Side-chain edits in a minibinder against a siderophore-interacting protein

The target was the siderophore-interacting protein C-terminal domain-containing protein from Pseudoclavibacter.

Target sequence: MSIEYSASAWHPSRSRRFMIAGDESDLAVIQLMLSALPDRSHGMVFVEYDAERTEPAPIHCPPRVSIHWLPMQPGPDGHGRALARAIDLWREEFLTAPDFDDPSEFRVWIGCAACPVVAALNREIEAQIQPL

Starting minibinder: LRALLASAESHLKAVRFLLSLFTPEQRREFRRKHRGFRRSFREIERRRRERKRREKEIDTPASRAEARGMIARAGEIIKAAVAELQ

Here is the predicted structure of the unmutated complex.
Amino acid sequence: MSIEYSASAWHPSRSRRFMIAGDESDLAVIQLMLSALPDRSHGMVFVEYDAERTEPAPIHCPPRVSIHWLPMQPGPDGHGRALARAIDLWREEFLTAPDFDDPSEFRVWIGCAACPVVAALNREIEAQIQPL
Amino acid sequence: LRALLASAESHLKAVRFLLSLFTPEQRREFRRKHRGFRRSFREIERRRRERKRREKEIDTPASRAEARGMIARAGEIIKAAVAELQ
Repeated sequence: MSIEYSASAWHPSRSRRFMIAGDESDLAVIQLMLSALPDRSHGMVFVEYDAERTEPAPIHCPPRVSIHWLPMQPGPDGHGRALARAIDLWREEFLTAPDFDDPSEFRVWIGCAACPVVAALNREIEAQIQPL
Repeated sequence: LRALLASAESHLKAVRFLLSLFTPEQRREFRRKHRGFRRSFREIERRRRERKRREKEIDTPASRAEARGMIARAGEIIKAAVAELQ
């Protein structure tokens, strides 16, 4: 049965490993998505914010999901750069690891859609995990 | 207008994210409970593609209302998907 447990392996089953990334404009959608996660979910949430204008607010999420507030880098091209770096480090840690054995165990959402660097990174990661 | 369109994109991606969490049973139940959702979602996508074919995104009260409508419709699908997962 373990070899024939394909229904569990091929279900669009509830993934327990999540990465969600966005900026302040994504917070309402991020909170809705987090409210839908199973309680056993674990993963990381990255939120880029303007530290000069905003204080991090509590985000309700499952106990094993960690929230990482990322101060936006200074300068005219700072928007999205801290977020892109965090996403890329996450990808290197989890998607290139030798024990990465089932891409369908990850569910990834990447917002910050107005930033071209982040949008390009999102397309690369979607191709690695959930090609449509 | 640019911010509204980015928000619409984020909402549409959230719909896809949530639907990807469905088991086959949840997908069947969702389709049964929300028979118009696929038509509504495809209509949102169709209007988005048509807007992108235009040379320029013209910032008018009408184009802002259209973007807000996309956000609202996608938001209703998001809420329905969240309820199905709970």

All structures and effects on binding described here were computed, and only experiments could confirm them.

The first variant combined F22L, P24Y and R27Q, and its predicted binding was greatly reduced relative to the starting design. None of these binder positions, in the loop after helix 1 and in helix 2, had held a steady target contact. The pose shifted and the new Y24 only grazed target A9, so the contacts left the loss largely unexplained.

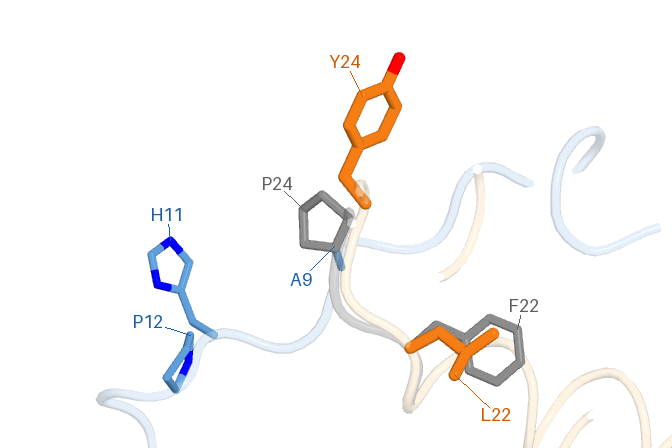
Binder edits P24Y and F22L near target A9, H11 and P12, with old side chains in gray, new ones in orange and target residues in blue. These views use one predicted model apiece and draw its polar contacts as dashes; a bond that most other predictions lack is treated as absent in the text.

S10L, A14V, S20A and Q26L together were computed to be strongly unfavorable. In binder helix 1, S10 had rested on target W109, A14 on target M33, and S20 had hydrogen-bonded to target R107, while Q26 made no lasting contact. The variant could not be placed reliably. Crowding at positions 10 and 14 or loss of the S20 hydroxyl might have contributed.

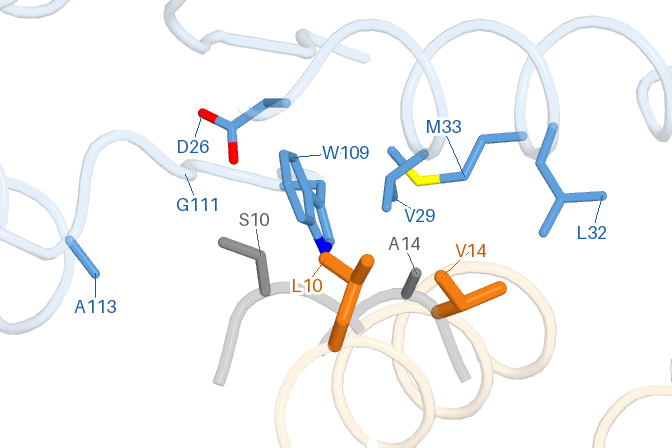
Binder edits S10L and A14V beside target V29, M33 and W109.

With A6L, F17L and P24Y, predicted binding was essentially unchanged. Binder L6 kept the alanine's contacts with target A113 and A114, and Y24 stayed clear of the target. Binder F17 had lain among target F18, I20, M33, L37, R107, V108 and W109, whereas leucine reached only M33 and R107. A smaller hydrophobic residue was thus tolerated in this combination, and the starting design remained the working design.

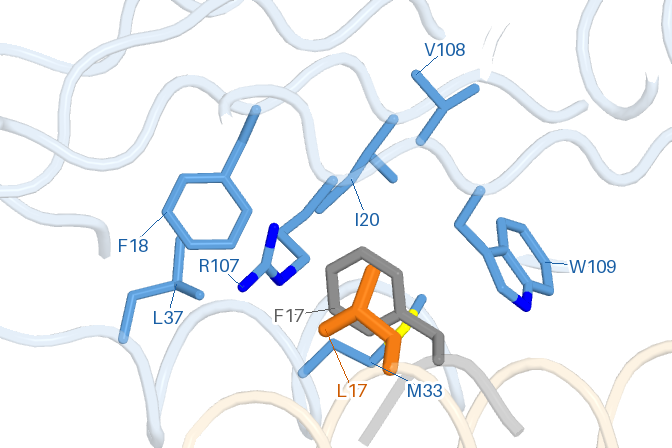
Binder edit F17L among target I20, M33, L37, R107 and W109.

F17L, this time with L85E and Q86H, underperformed badly in silico and gave no dependable pose. At the binder's C-terminal end, L85 had packed against target A36 and Q86 had hydrogen-bonded to the backbone of target S35. Since F17L had been tolerated before, suspicion fell on these edits, particularly the charge introduced at a nonpolar contact.

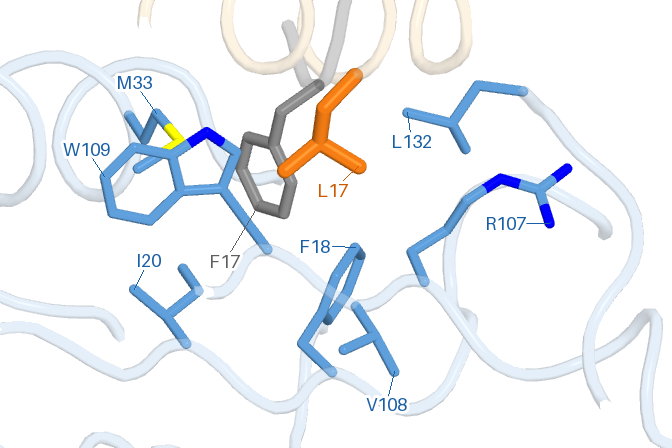
Binder edit F17L with target F18, M33, R107 and W109.

Predicted binding was sharply reduced by F17M, L18Q, S20N and P24A. The edits replaced the binder's F17 ring, made L18 polar where it had lain against target M33, and altered the hydrogen-bond partner of target R107. No trustworthy pose emerged, and the effects could not be separated.

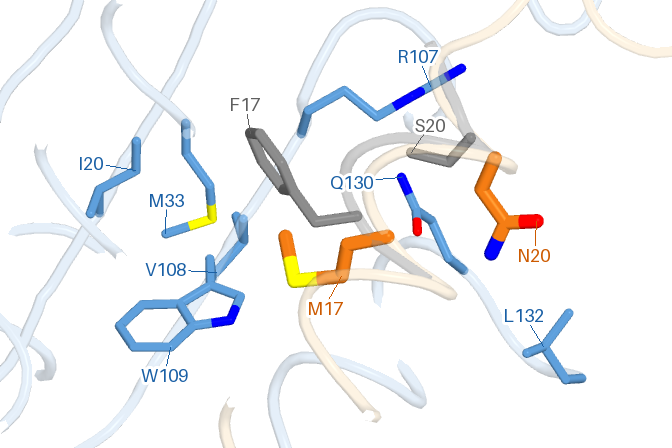
Binder edits F17M and S20N near target M33, R107 and W109, with the variant overlaid on the earlier design's pose.

The variant carrying S10I, K13W and L18Y was computed to be highly unfavorable. Binder K13 had hydrogen-bonded to the backbone of target I110, while S10 and L18 had met target W109 and M33. Larger side chains at all these positions may have overfilled the contact face of helix 1, although the pose was too uncertain to show this.

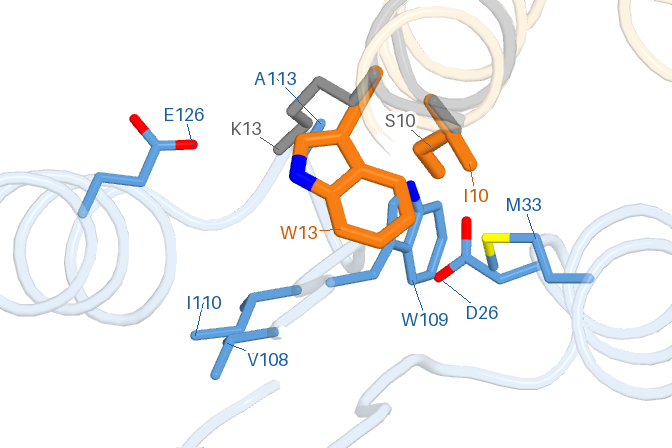
Binder edits K13W and S10I near target W109, I110 and E126, with the variant superimposed on the earlier design's pose.

F22M, R31L and G75F together outperformed the starting design in silico. Glycine 75 in binder helix 4 had made no steady contact, but phenylalanine there covered A28, V29 and L32 on a target helix. Binder M22 brushed target W10, and L31 stayed out of contact. As the pose shifted, binder K13 exchanged its backbone hydrogen bond for a salt bridge to target E126, and binder I78 reached target V29. Binder S10 lost its packing on target W109, and Q86 its bond to target S35. Burial of a hydrophobic patch by the new ring was the likeliest source of the gain, though it was not tested alone. This variant became the working design.

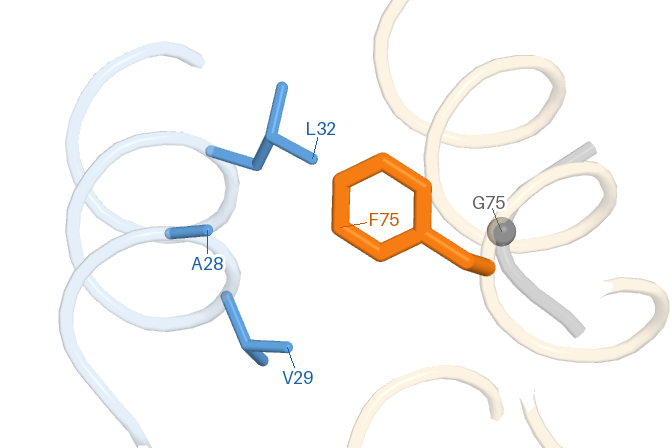
Binder edit G75F facing target A28, V29 and L32.

L21R, R27N and Q86W greatly reduced predicted binding relative to that design. Binder L21 had packed on target F18, while arginine instead met target P38 and hydrogen-bonded to the backbone of target S15. Binder N27 lost a faint contact with target Y5, and W86 settled against target S35. These new contacts apparently did not compensate for binder F17 leaving target V108 and W109, or for the broken bond between binder S20 and target R107.

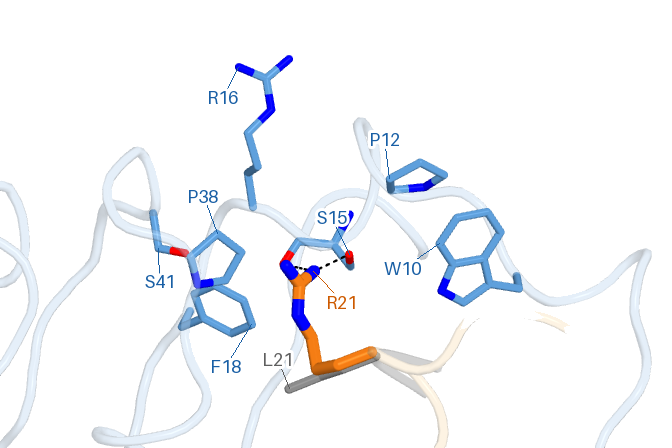
Binder edit L21R near target S15, F18 and P38.

A6E, R38Y, F75L and L85I were computed to be unfavorable. Binder positions 6 and 85 still met target A113 and A36, but Y38 in helix 3 lost the arginine's contact with target M1. Binder L75 scarcely reached target L32 and left A28 and V29. Although binder L21 gained target A36 and Q86 regained its hydrogen bond, the result was consistent with a preference for a large ring at position 75.

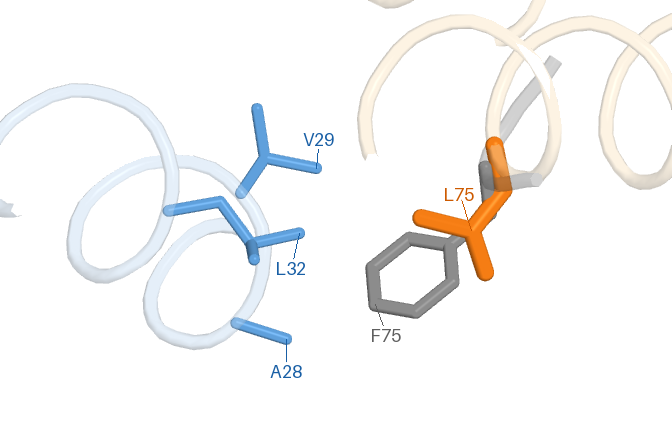
Binder edit F75L opposite target A28, V29 and L32.

The combination of A6V, T23I, P24M and L85T fell far short of the working design in silico. Binder T23 and P24, at the turn into helix 2, had both packed on target W10, and neither replacement did. In a shifted pose, binder V6 only skimmed target A113 and I78 left target V29, while T85 still met target A36 and K13 regained its bond to target I110. The original turn may have been better shaped to receive the tryptophan.

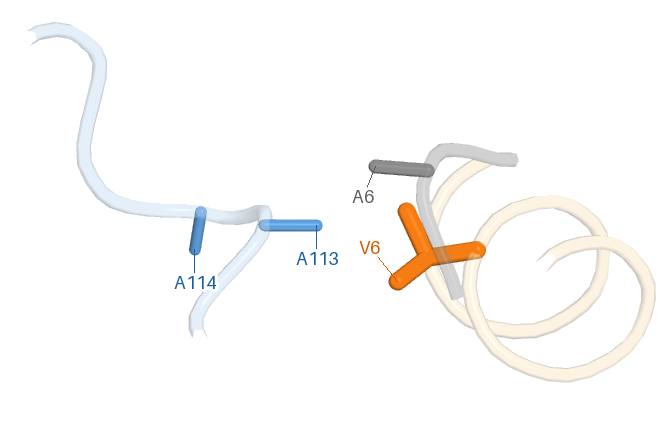
Binder edit A6V beside target A113 and A114.

For S10G, L21I and R27L, predicted binding was severely reduced, and no reliable pose was found. Binder S10 had formed a backbone hydrogen bond with target W109, L21 had contacted target F18, and R27 had grazed target Y5. Glycine and β-branched isoleucine both favor helices less than the residues they replaced, so helix 1 may have been destabilized.

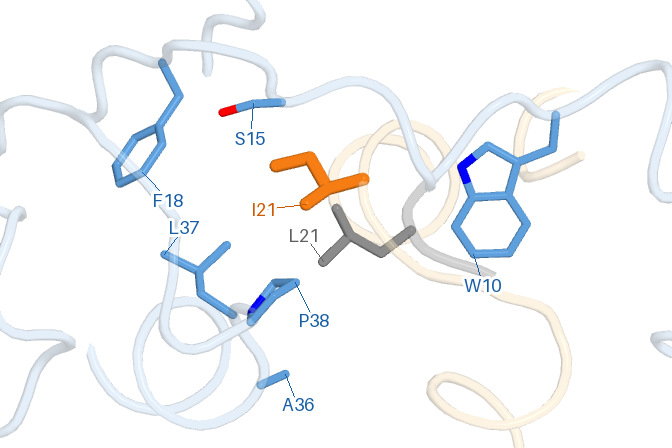
Binder edit L21I near target W10, F18 and L37.

A14E, F17L and K79E proved strongly unfavorable in the computation. Binder A14 had lain against target W109, and K79 against target L32. The binder adopted a different pose, with E14 at target M44 and S66, L17 among target M44, F46, L89 and W90, and E79 out of contact. A carboxylate was probably ill suited to the close, nonpolar site that alanine had occupied.

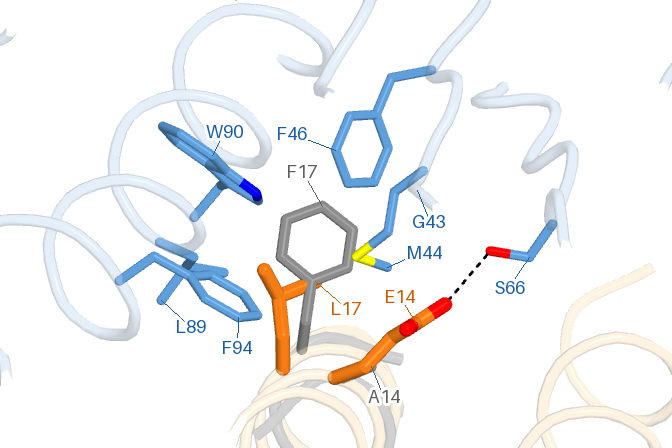
Binder edits F17L and A14E near target M44, F46, S66 and W90, with the earlier binder overlaid on the variant's pose.

H11F, R16I, L18S and R27N underperformed by a wide margin in silico. Binder F11 kept the histidine's contact with target V29. Binder I16 newly packed on target M1, S2 and I3, and N27 hydrogen-bonded to the backbone of target I3 and Y5. However, binder S18 all but lost target M33, and binder S20, I78 and L85 lost packing on target R107, V29 and A36, respectively. Contacts with the target's N-terminus seemed a poor exchange for those at the main site.

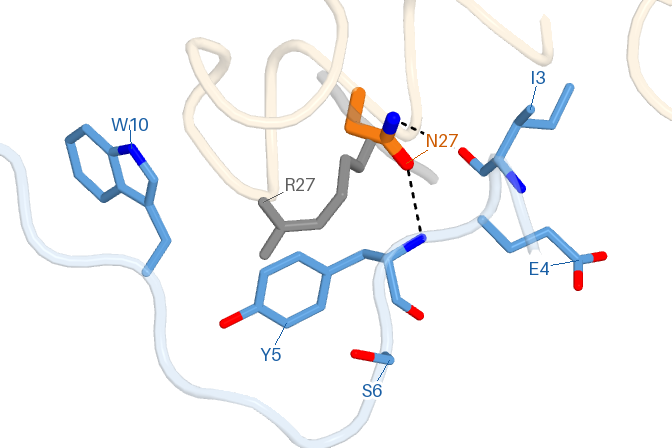
Binder edit R27N alongside target I3, Y5 and W10.

R16K, S20R and R48H left predicted binding about the same. Binder positions 16 and 48 had no steady contacts before or after. Binder R20 replaced the serine's hydrogen bond to target R107 with one to target Q130, but brought a positive charge close to R107. These effects may have cancelled, and the edits were not retained.

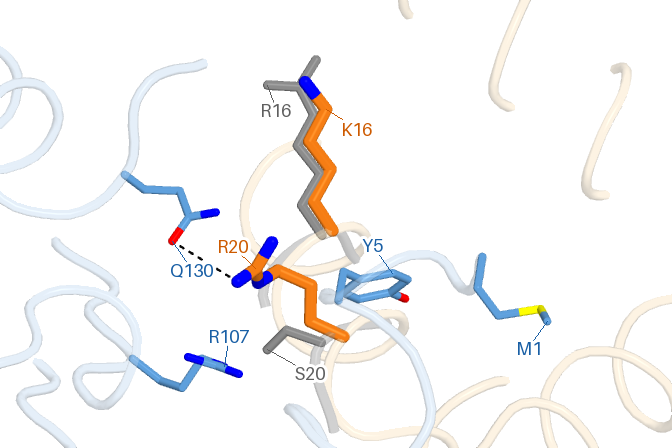
Binder edits S20R and R16K with target R107 and Q130.

A variant with F17K, L18F, L85A and Q86V showed a steep reduction in predicted binding and had no credible pose. Lysine put a charge where binder F17 had occupied a largely hydrophobic pocket, a plausible cause. The accompanying edits also enlarged the residue facing target M33 and shrank those facing target A36 and S35.

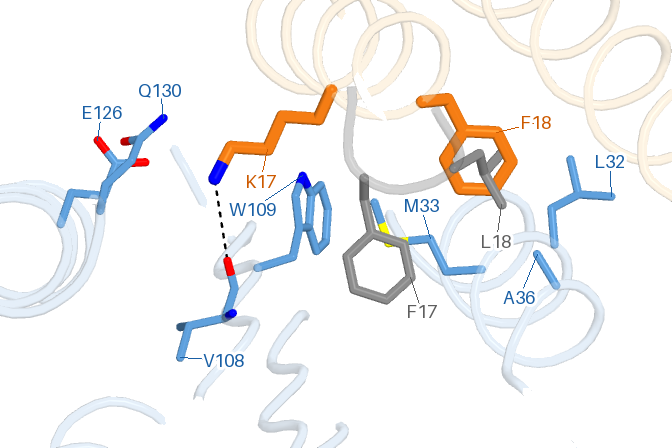
Binder edits F17K and L18F near target M33, A36 and W109.

Predicted binding was roughly unchanged by S10K, R16M, R38N and V82S. Binder K10 packed on target W109, hydrogen-bonded to target S25 and formed a salt bridge with target D26. Binder S82 gave up the valine's contact with target L32 but bonded to the backbone of target A36. Binder M16 made no contact, and N38 lost target M1. The pose shifted, separating binder A6, A14 and F17 from target A113, W109 and L37, respectively, which perhaps offset the gains. The working design was kept.

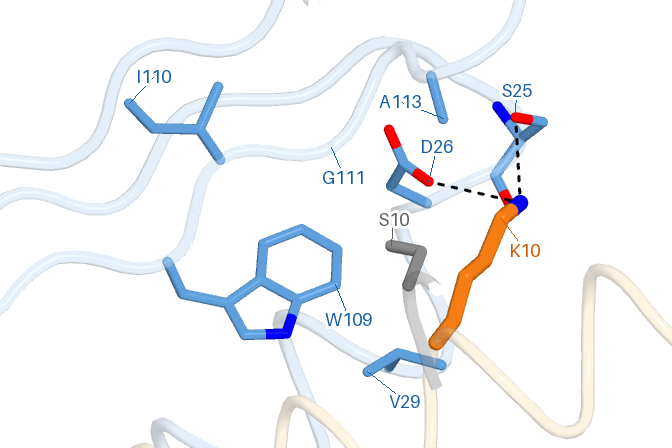
Binder edit S10K near target S25, D26 and W109.

L19W, T23S, R73K and A74L improved predicted binding. Binder L19 in helix 1 had lacked a steady contact, whereas tryptophan, which offers both a broad ring and an NH donor, packed on target I3 and hydrogen-bonded to its backbone. Binder S23 preserved the contact with target W10, and K73 and L74 made none. Binder A6 and S10 gained packing on target A114 and W109, and L21 formed a backbone hydrogen bond with target W10. W19 was the most evident contributor, probably extending the interface without disrupting it, although no variant isolated it. All these edits entered the working design.

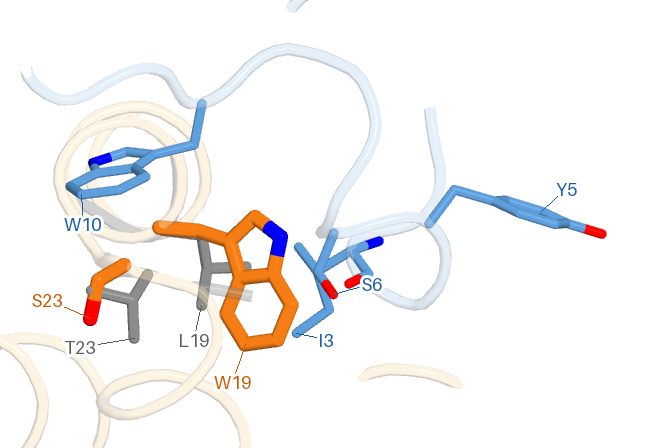
Binder edits L19W and T23S with target I3 and W10.

A3N, L18S and V82Q were computed to be markedly unfavorable. Binder position 3 touched target A114 only lightly with either residue. Binder S18 lost target M33, and Q82 traded the valine's packing on target L32 and A36 for packing and a hydrogen bond at target S35. Removing nonpolar cover from this target helix probably cost more than the new bond returned.

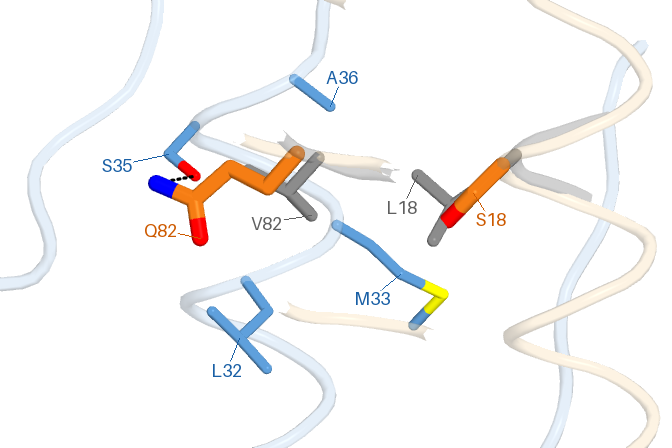
Binder edits V82Q and L18S along target L32, M33, S35 and A36.

The best design overall carried F22M, R31L and G75F together with L19W, T23S, R73K and A74L. It outperformed the starting design in silico, and its interface was modelled with confidence.

Final minibinder: LRALLASAESHLKAVRFLWSLMSPEQRREFLRKHRGFRRSFREIERRRRERKRREKEIDTPASRAEARGMIAKLFEIIKAAVAELQ

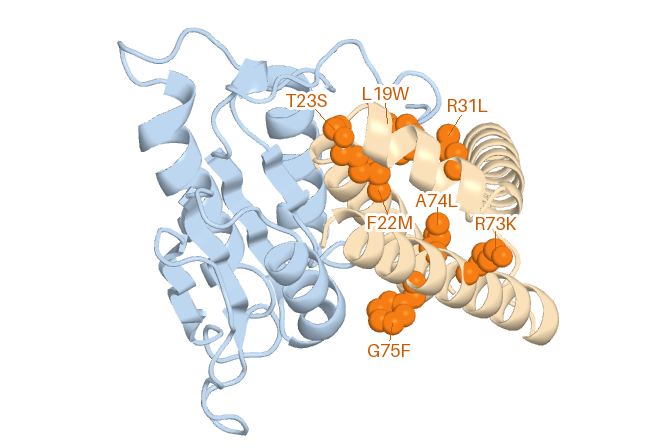
The final complex, with the target in pale blue, the binder in pale orange and side chains that differ from the start as orange spheres.

The predictions favored a binder that covered the target's hydrophobic helix face and the neighboring strand around W109 with its own helices 1 and 4. In helix 1, this meant small A14 and hydrophobic L18 against target M33, and phenylalanine in the pocket at position 17, where leucine was tolerated in one combination. In helix 4, it meant aromatic F75 over target A28, V29 and L32, followed by nonpolar I78, V82 and L85 along target L32 and A36. Every variant that replaced binder A14, L18, L21 or L85 underperformed, though always with other edits present.

At the margins, the predictions favored binder W19 against target I3, a compact S23 and P24 turn against target W10, and polar partners in binder K13 for target E126 and binder S20 for target R107. Binder positions 6, 10, 20 and 82 accepted some alternatives. The changes to avoid, by these predictions, were charges at binder positions 14, 17, 21 and 85, a polar residue at 18, a smaller one at 75, and new peripheral contacts gained at the expense of the central packing.